# Reading a minibinder interface, swap by swap

The surface in play is a patch of strands and loops, with aromatic rings and prolines among polar side chains, on a Cyanovirin-N domain-containing protein from Hypocreales. A 69-residue minibinder covers it. No experiment stands behind the structures or outcomes here; all are computed predictions.

Target sequence: MKRTTVLIVLIQGALAQIISTCKDFSFDAVTEVLSAECVPSNMVGYVTTALNLNDCFAYTGGQILARTNGNYGQSCEGCHLYIAPDPVYGYPKDTYWMNCTCRGQSAEVAVSLEDTAGSQWVTNQNGHLVC

Starting binder: MKVSREDFIRVLRELGEGADKEEVLRRLGIDLSKVENAAFDKQESRYILIVKYEGRIFMFHAPKSEVEQ

Predicted starting complex, target first:
Amino acid sequence: MKRTTVLIVLIQGALAQIISTCKDFSFDAVTEVLSAECVPSNMVGYVTTALNLNDCFAYTGGQILARTNGNYGQSCEGCHLYIAPDPVYGYPKDTYWMNCTCRGQSAEVAVSLEDTAGSQWVTNQNGHLVC
Amino acid sequence: MKVSREDFIRVLRELGEGADKEEVLRRLGIDLSKVENAAFDKQESRYILIVKYEGRIFMFHAPKSEVEQ
């Protein structure tokens, strides 16, 4: 029997993480749009892609968390991206963090764009940033 | 959490290049019994401390140029 399905799944799985498959990240803190160049599934070149992170995160209970169309930008400002280890899901593995000043908090609040605990949130799907 | 970025810079200046995560957290006055997870990253151009404290994730950051004057 052919093993084509197993090979296709392995290749696609290896390209899903944004930290390893995307480059030239740019973030607009006014519009909340993340831009990057990401490797498509066929492994040829890079695709220019953008994602409005308001479609991906909410602010509730003093924390930024994964939520479709959560509109965190209504409650948070001054957001910046940093690469740093993920102490919650993947230490010492680096991930992208979004760090913001948010309503009701004096310290800056952070969230990993990716979750490595067996489920990924912001990912690269065939060259496109999605959540 | 009442810890400021200025507190982070002050503590880094006091502890110097050999500081580790627990020393930084203690000197900041963060109650370690309420810390669920933390990472302290000494990068080429900056220090980053990420703390999960009582279910919320906070980040402290400072350029090395502000710390190592």

Every swap is made in the binder. Each candidate is built from the running best, initially the starting binder, and compared with it.

## 1. K52L

Problem: Is K52L predicted to be a help, a hindrance, or neither for binding?

Solution: A large hindrance, so it is dropped. On the binder's second strand, leucine rests against the target's V88 just as lysine does. The binder's I57 gains contact with that valine while its N37 loses it. These small shifts do not explain so large a setback.

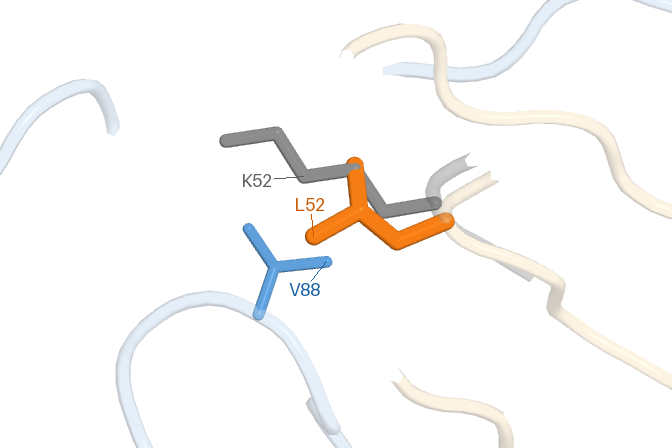
K52L beside the target's V88, with the old side chain gray, the new one orange and target residues blue. These views use one predicted model apiece and draw its polar contacts as dashes; the discussion ignores those that don't recur across predictions.

## 2. I50M/I57T

Problem: What does I50M/I57T do to the modelled interaction?

Solution: Nothing notable, and the running best stands. On the second strand, the longer methionine keeps the target's P87 and W97 and also reaches A84 and P85. On the third, threonine preserves isoleucine's contacts with the target's W97 and A110. However, the binder's M1 and N37 lose hydrogen bonds, so gains and losses may cancel.

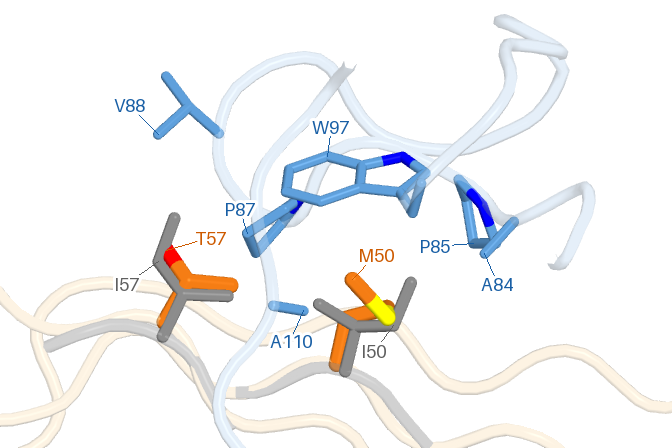
I50M/I57T with the target's A84, P85, P87, V88, W97 and A110.

## 3. Q43E/F58M

Problem: Does Q43E/F58M make the binder stick better to the target?

Solution: No, predicted binding is far worse, and the pair is discarded. The candidate cannot be placed reliably. In the running best, loop residue Q43 hydrogen-bonds to the backbone of the target's I83, and third-strand F58 lies against the target's A107 and V109. Glutamate lacks glutamine's hydrogen-bond donor and methionine lacks the flat ring; either loss could matter.

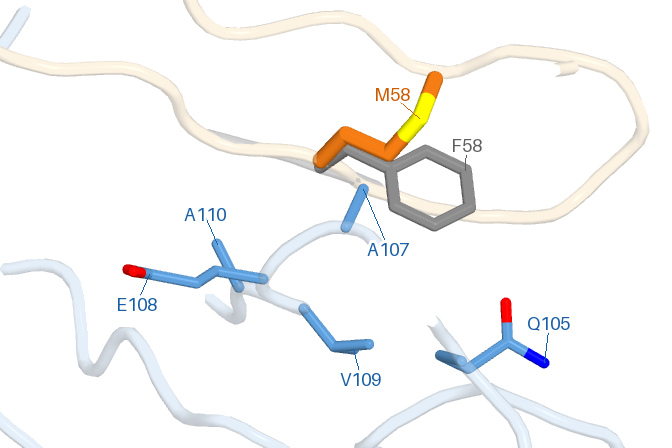
F58M laid onto the earlier design's pose, near the target's A107 and V109.

## 4. I50L

Problem: Should I50L go into the affinity-maturation round?

Solution: No; it is predicted to undermine binding. Leucine touches the target's P87 and W97 as isoleucine does, but the binder's K52 loses contact with the target's V88. Moving the side chain's branch point may disturb nearby packing in this design.

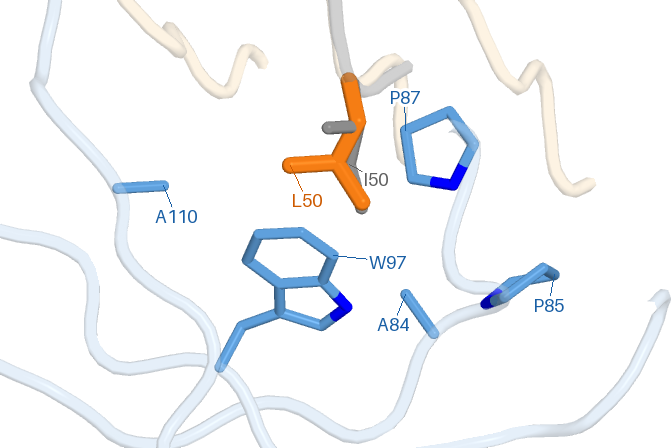
I50L among the target's A84, P85, P87, W97 and A110.

## 5. A38I/M59I

Problem: Is A38I/M59I likely to make the binder stickier?

Solution: No, likely far less sticky, and it is set aside. No dependable complex emerges. Before the swaps, first-strand A38 only grazes the target's P87, while third-strand M59 lies against the target's Y82, W97, N99 and A110 and forms a backbone hydrogen bond with E108. Isoleucine branches close to the backbone and might crowd either site.

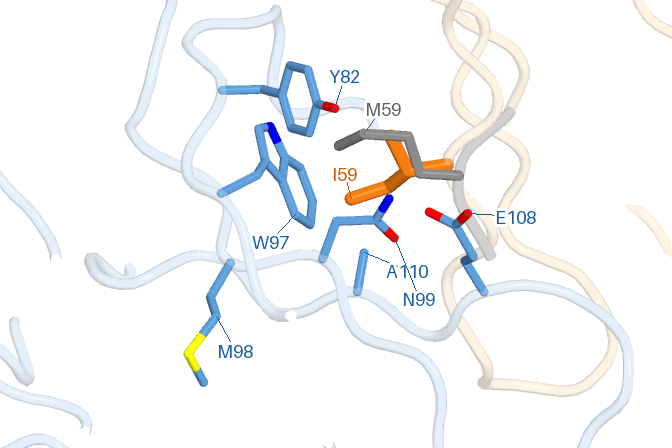
M59I laid onto the earlier design's pose, near the target's Y82, W97, N99 and E108.

## 6. N37A

Problem: What is your verdict on N37A: help, hindrance, or neither?

Solution: A predicted help, and it becomes the running best. This first-strand asparagine hydrogen-bonds to the backbone of the target's P87 and touches both P87 and V88. Alanine gives up the bond but still touches both. A small nonpolar group plausibly suits this greasy loop better than an amide, which must shed water to bind.

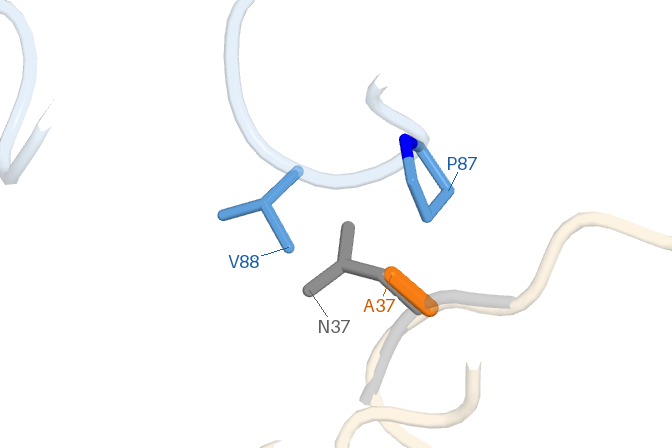
N37A next to the target's P87 and V88.

## 7. I57F/P63S

Problem: How does I57F/P63S affect the modelled interaction?

Solution: It tightens the interaction, and both swaps join N37A in the running best. Phenylalanine retains isoleucine's contacts with the target's W97 and A110, including the backbone hydrogen bond to A110, and extends to P87 and V88. The binder's K52 meanwhile leaves that valine. Binder position 63, also on the third strand, has no lasting target contact before or after. A ring bridging these nonpolar residues is an attractive explanation, but neither swap is tested alone.

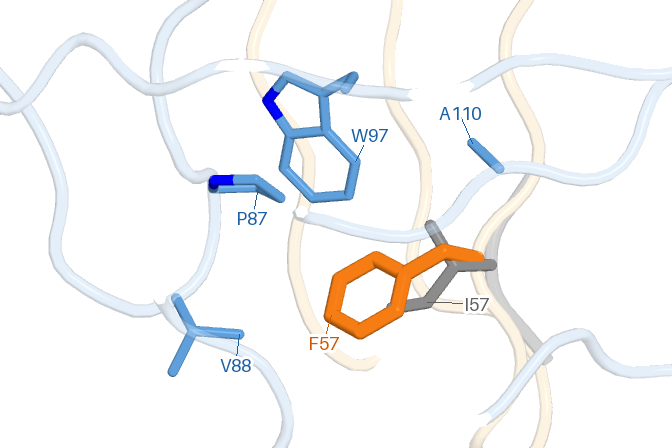
I57F with the target's P87, V88, W97 and A110.

## 8. M59L

Problem: Does M59L make the binder stick better?

Solution: No, predicted binding stays roughly where it is, so methionine remains. Leucine keeps the target's Y82, W97 and N99 but loses A110, and its backbone hydrogen bond goes to N99 instead of E108. The binder's I50 gains the target's A84, while its F58 loses the target's V109. Leucine appears to be an adequate nonpolar substitute here.

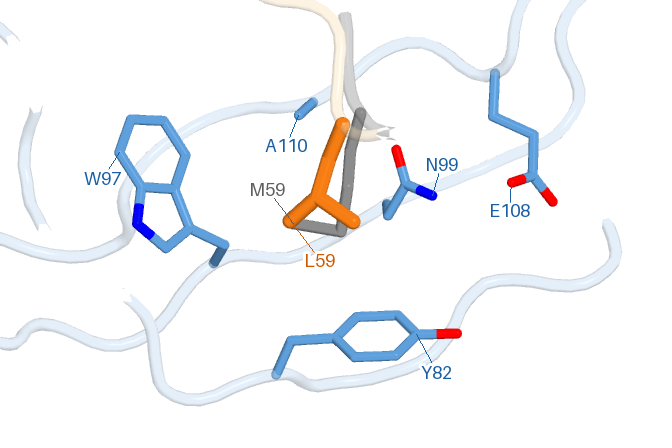
M59L among the target's Y82, W97, N99, E108 and A110.

## 9. I50H/R56E

Problem: Does I50H/R56E belong in the affinity-maturation round?

Solution: No; it is predicted to undermine binding severely. Its position on the target becomes uncertain. Histidine puts a polar ring where isoleucine meets the target's P87 and W97, and glutamate reverses the charge of a third-strand residue lying against the target's G62 and Q63. The blame cannot be divided between them.

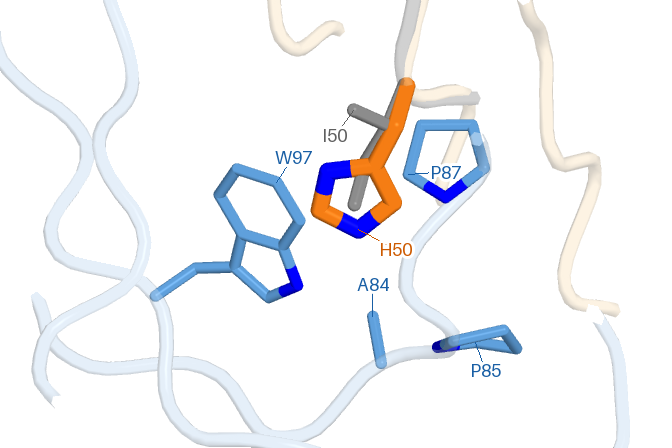
I50H laid onto the earlier design's pose, near the target's A84, P85, P87 and W97.

## 10. A39V

Problem: Is A39V likely to make the binder stickier?

Solution: No, likely unchanged, and alanine stays. On the first strand, valine keeps alanine's contact with the target's P87 and adds P85. There seems to be room for a larger side chain but little reward for filling it.

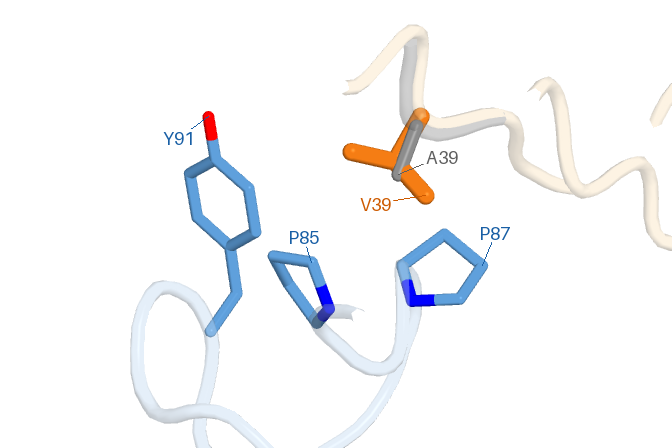
A39V near the target's P85, P87 and Y91.

## 11. A38P/R46K

Problem: Would you call A38P/R46K a help, a hindrance, or neither?

Solution: A predicted hindrance, so it is dropped. Binder position 38 loses its faint touch on the target's P87, and second-strand lysine only brushes the target's Y82, against which arginine rests. The binder's I50 and F57 also lose the target's P87 and V88, respectively. Proline may distort the strand, or lysine may cover the tyrosine ring less well than arginine's flat tip.

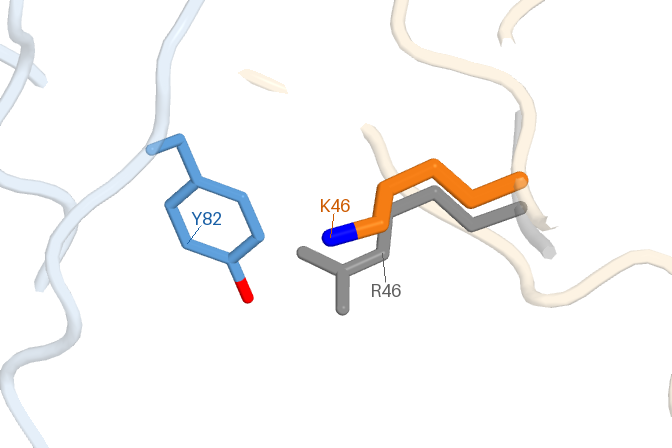
R46K beside the target's Y82.

## 12. A39K/R56M

Problem: What happens to the modelled interaction with A39K/R56M?

Solution: Nothing notable, and neither swap is kept. Lysine, like valine before it, touches the target's P85 as well as P87. Methionine matches arginine's contacts with the target's G62 and Q63, and the binder's F58 picks up the target's Q105. A positive charge at binder position 56 thus seems dispensable, at least in this pairing.

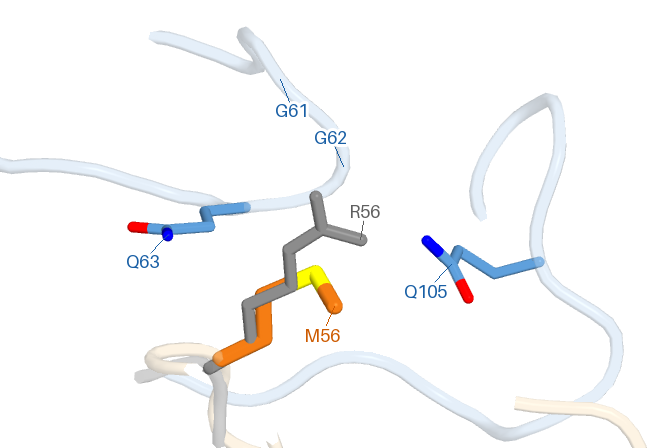
R56M with the target's G61, G62, Q63 and Q105.

## 13. S4T/R56A

Problem: Does the binder stick better with S4T/R56A?

Solution: Yes, predicted binding improves, and both swaps enter the running best. In the binder's opening loop, threonine skims the target's S106, whereas serine has no regular partner. Alanine at 56 keeps the target's Q63 but releases G62. The binder's M1 gains backbone hydrogen bonds with the target's Q105 and S106, and its F58 reaches Q105, although its M59 loses the target's A110. The binder may settle better against this target loop, but neither swap can be credited alone.

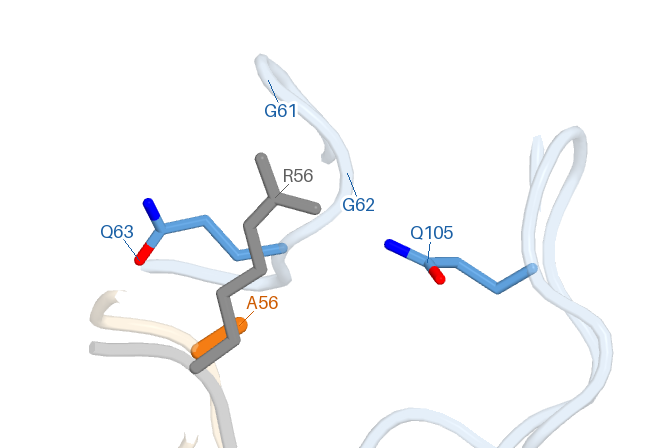
R56A with the target's G61, G62, Q63 and Q105.

## 14. I50L

Problem: On the present running best, should I50L go into affinity maturation?

Solution: It is optional; predicted binding seems unaffected, and isoleucine stays. Both side chains touch the target's P87 and W97. The same swap is harmful in candidate 4, where the binder's K52 loses the target's V88. That contact is already gone here, and the binder's F57 covers the valine, which may explain the tolerance.

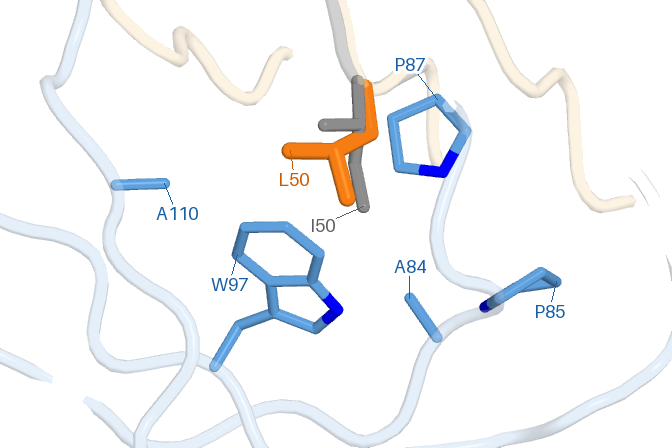
I50L among the target's A84, P85, P87, W97 and A110.

## 15. K2H

Problem: Is K2H likely to make the binder stickier?

Solution: No, likely unchanged, so lysine is retained. Either residue in this binder loop makes only glancing contact with the target's S106, probably too little for its chemistry to matter.

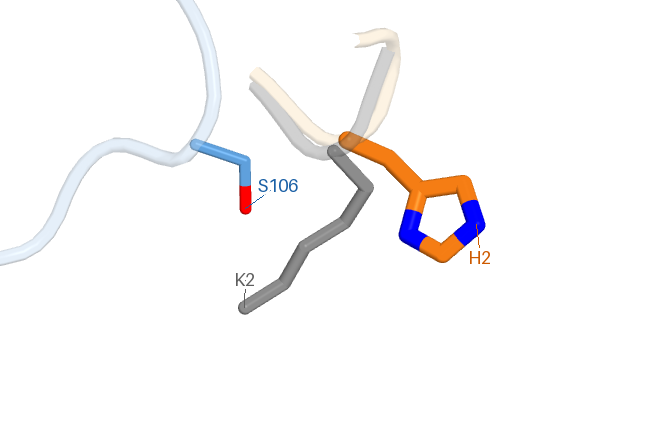
K2H beside the target's S106.

## 16. G55L/M59K

Problem: Is G55L/M59K a help, a hindrance, or neither?

Solution: A large predicted hindrance, and it is rejected. No trustworthy binding arrangement is found. Lysine brings a charge to where methionine meets the target's Y82, W97 and N99, which could be costly to bury. Leucine replaces a loop glycine that just grazes the target's Q63, and could strain the turn. Either may be responsible.

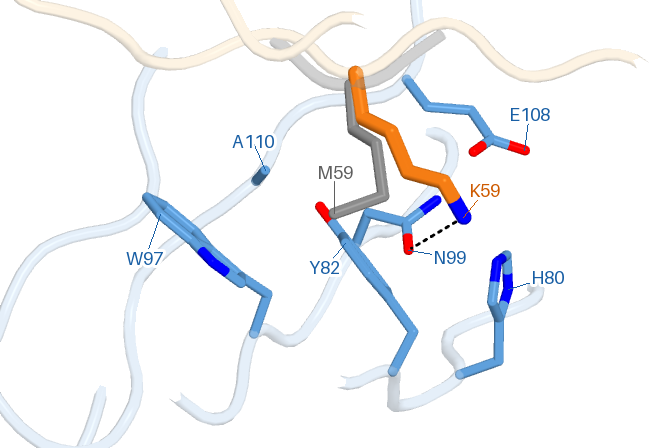
M59K laid onto the earlier design's pose, near the target's Y82, W97, N99 and E108.

## What this target wants

The overall best is candidate 13, carrying S4T/N37A/R56A/I57F/P63S. It is predicted to bind far better than the starting binder, with a confidently modelled interface.

Final binder: MKVTREDFIRVLRELGEGADKEEVLRRLGIDLSKVEAAAFDKQESRYILIVKYEGAFFMFHASKSEVEQ

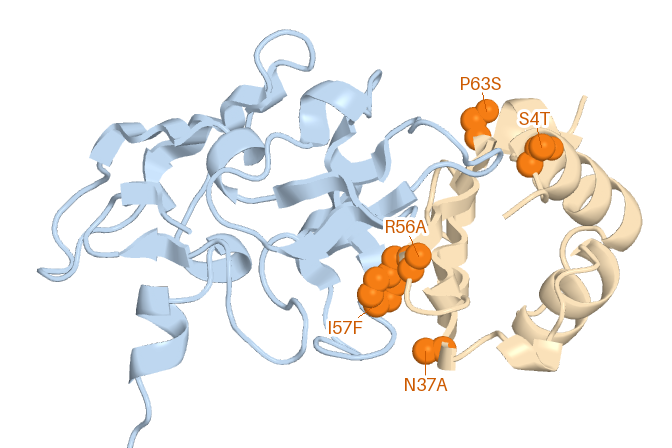
The final complex, with the target pale blue, the binder pale orange and side chains that differ from the start as orange spheres.

The predictions favor a largely nonpolar third strand, held by backbone hydrogen bonds from binder positions 57 and 59 to the target's A110 and E108. The binder's F57 spans the target's P87, V88 and W97, its F58 covers Q105, A107 and V109, and its M59 meets Y82, W97 and N99. Leucine also serves at 59.

Around this strand, the favored design has aliphatic side chains at binder positions 48 and 50, arginine at 46 against the target's Y82, and small alanines at 37 and 56. The binder's M1, Q43 and H61 hydrogen-bond to the target's Q105/S106 loop, I83 and E108, respectively. Binder positions 2 and 39 appear tolerant.

The predictions argue against K52L, at least in the starting binder, and leucine at 50 is at best neutral. They also caution against histidine at 50, isoleucine or lysine at 59, isoleucine or proline at 38, leucine at 55, glutamate at 43 or 56, and replacing the binder's R46 or F58, though each of these fares badly only as half of a pair.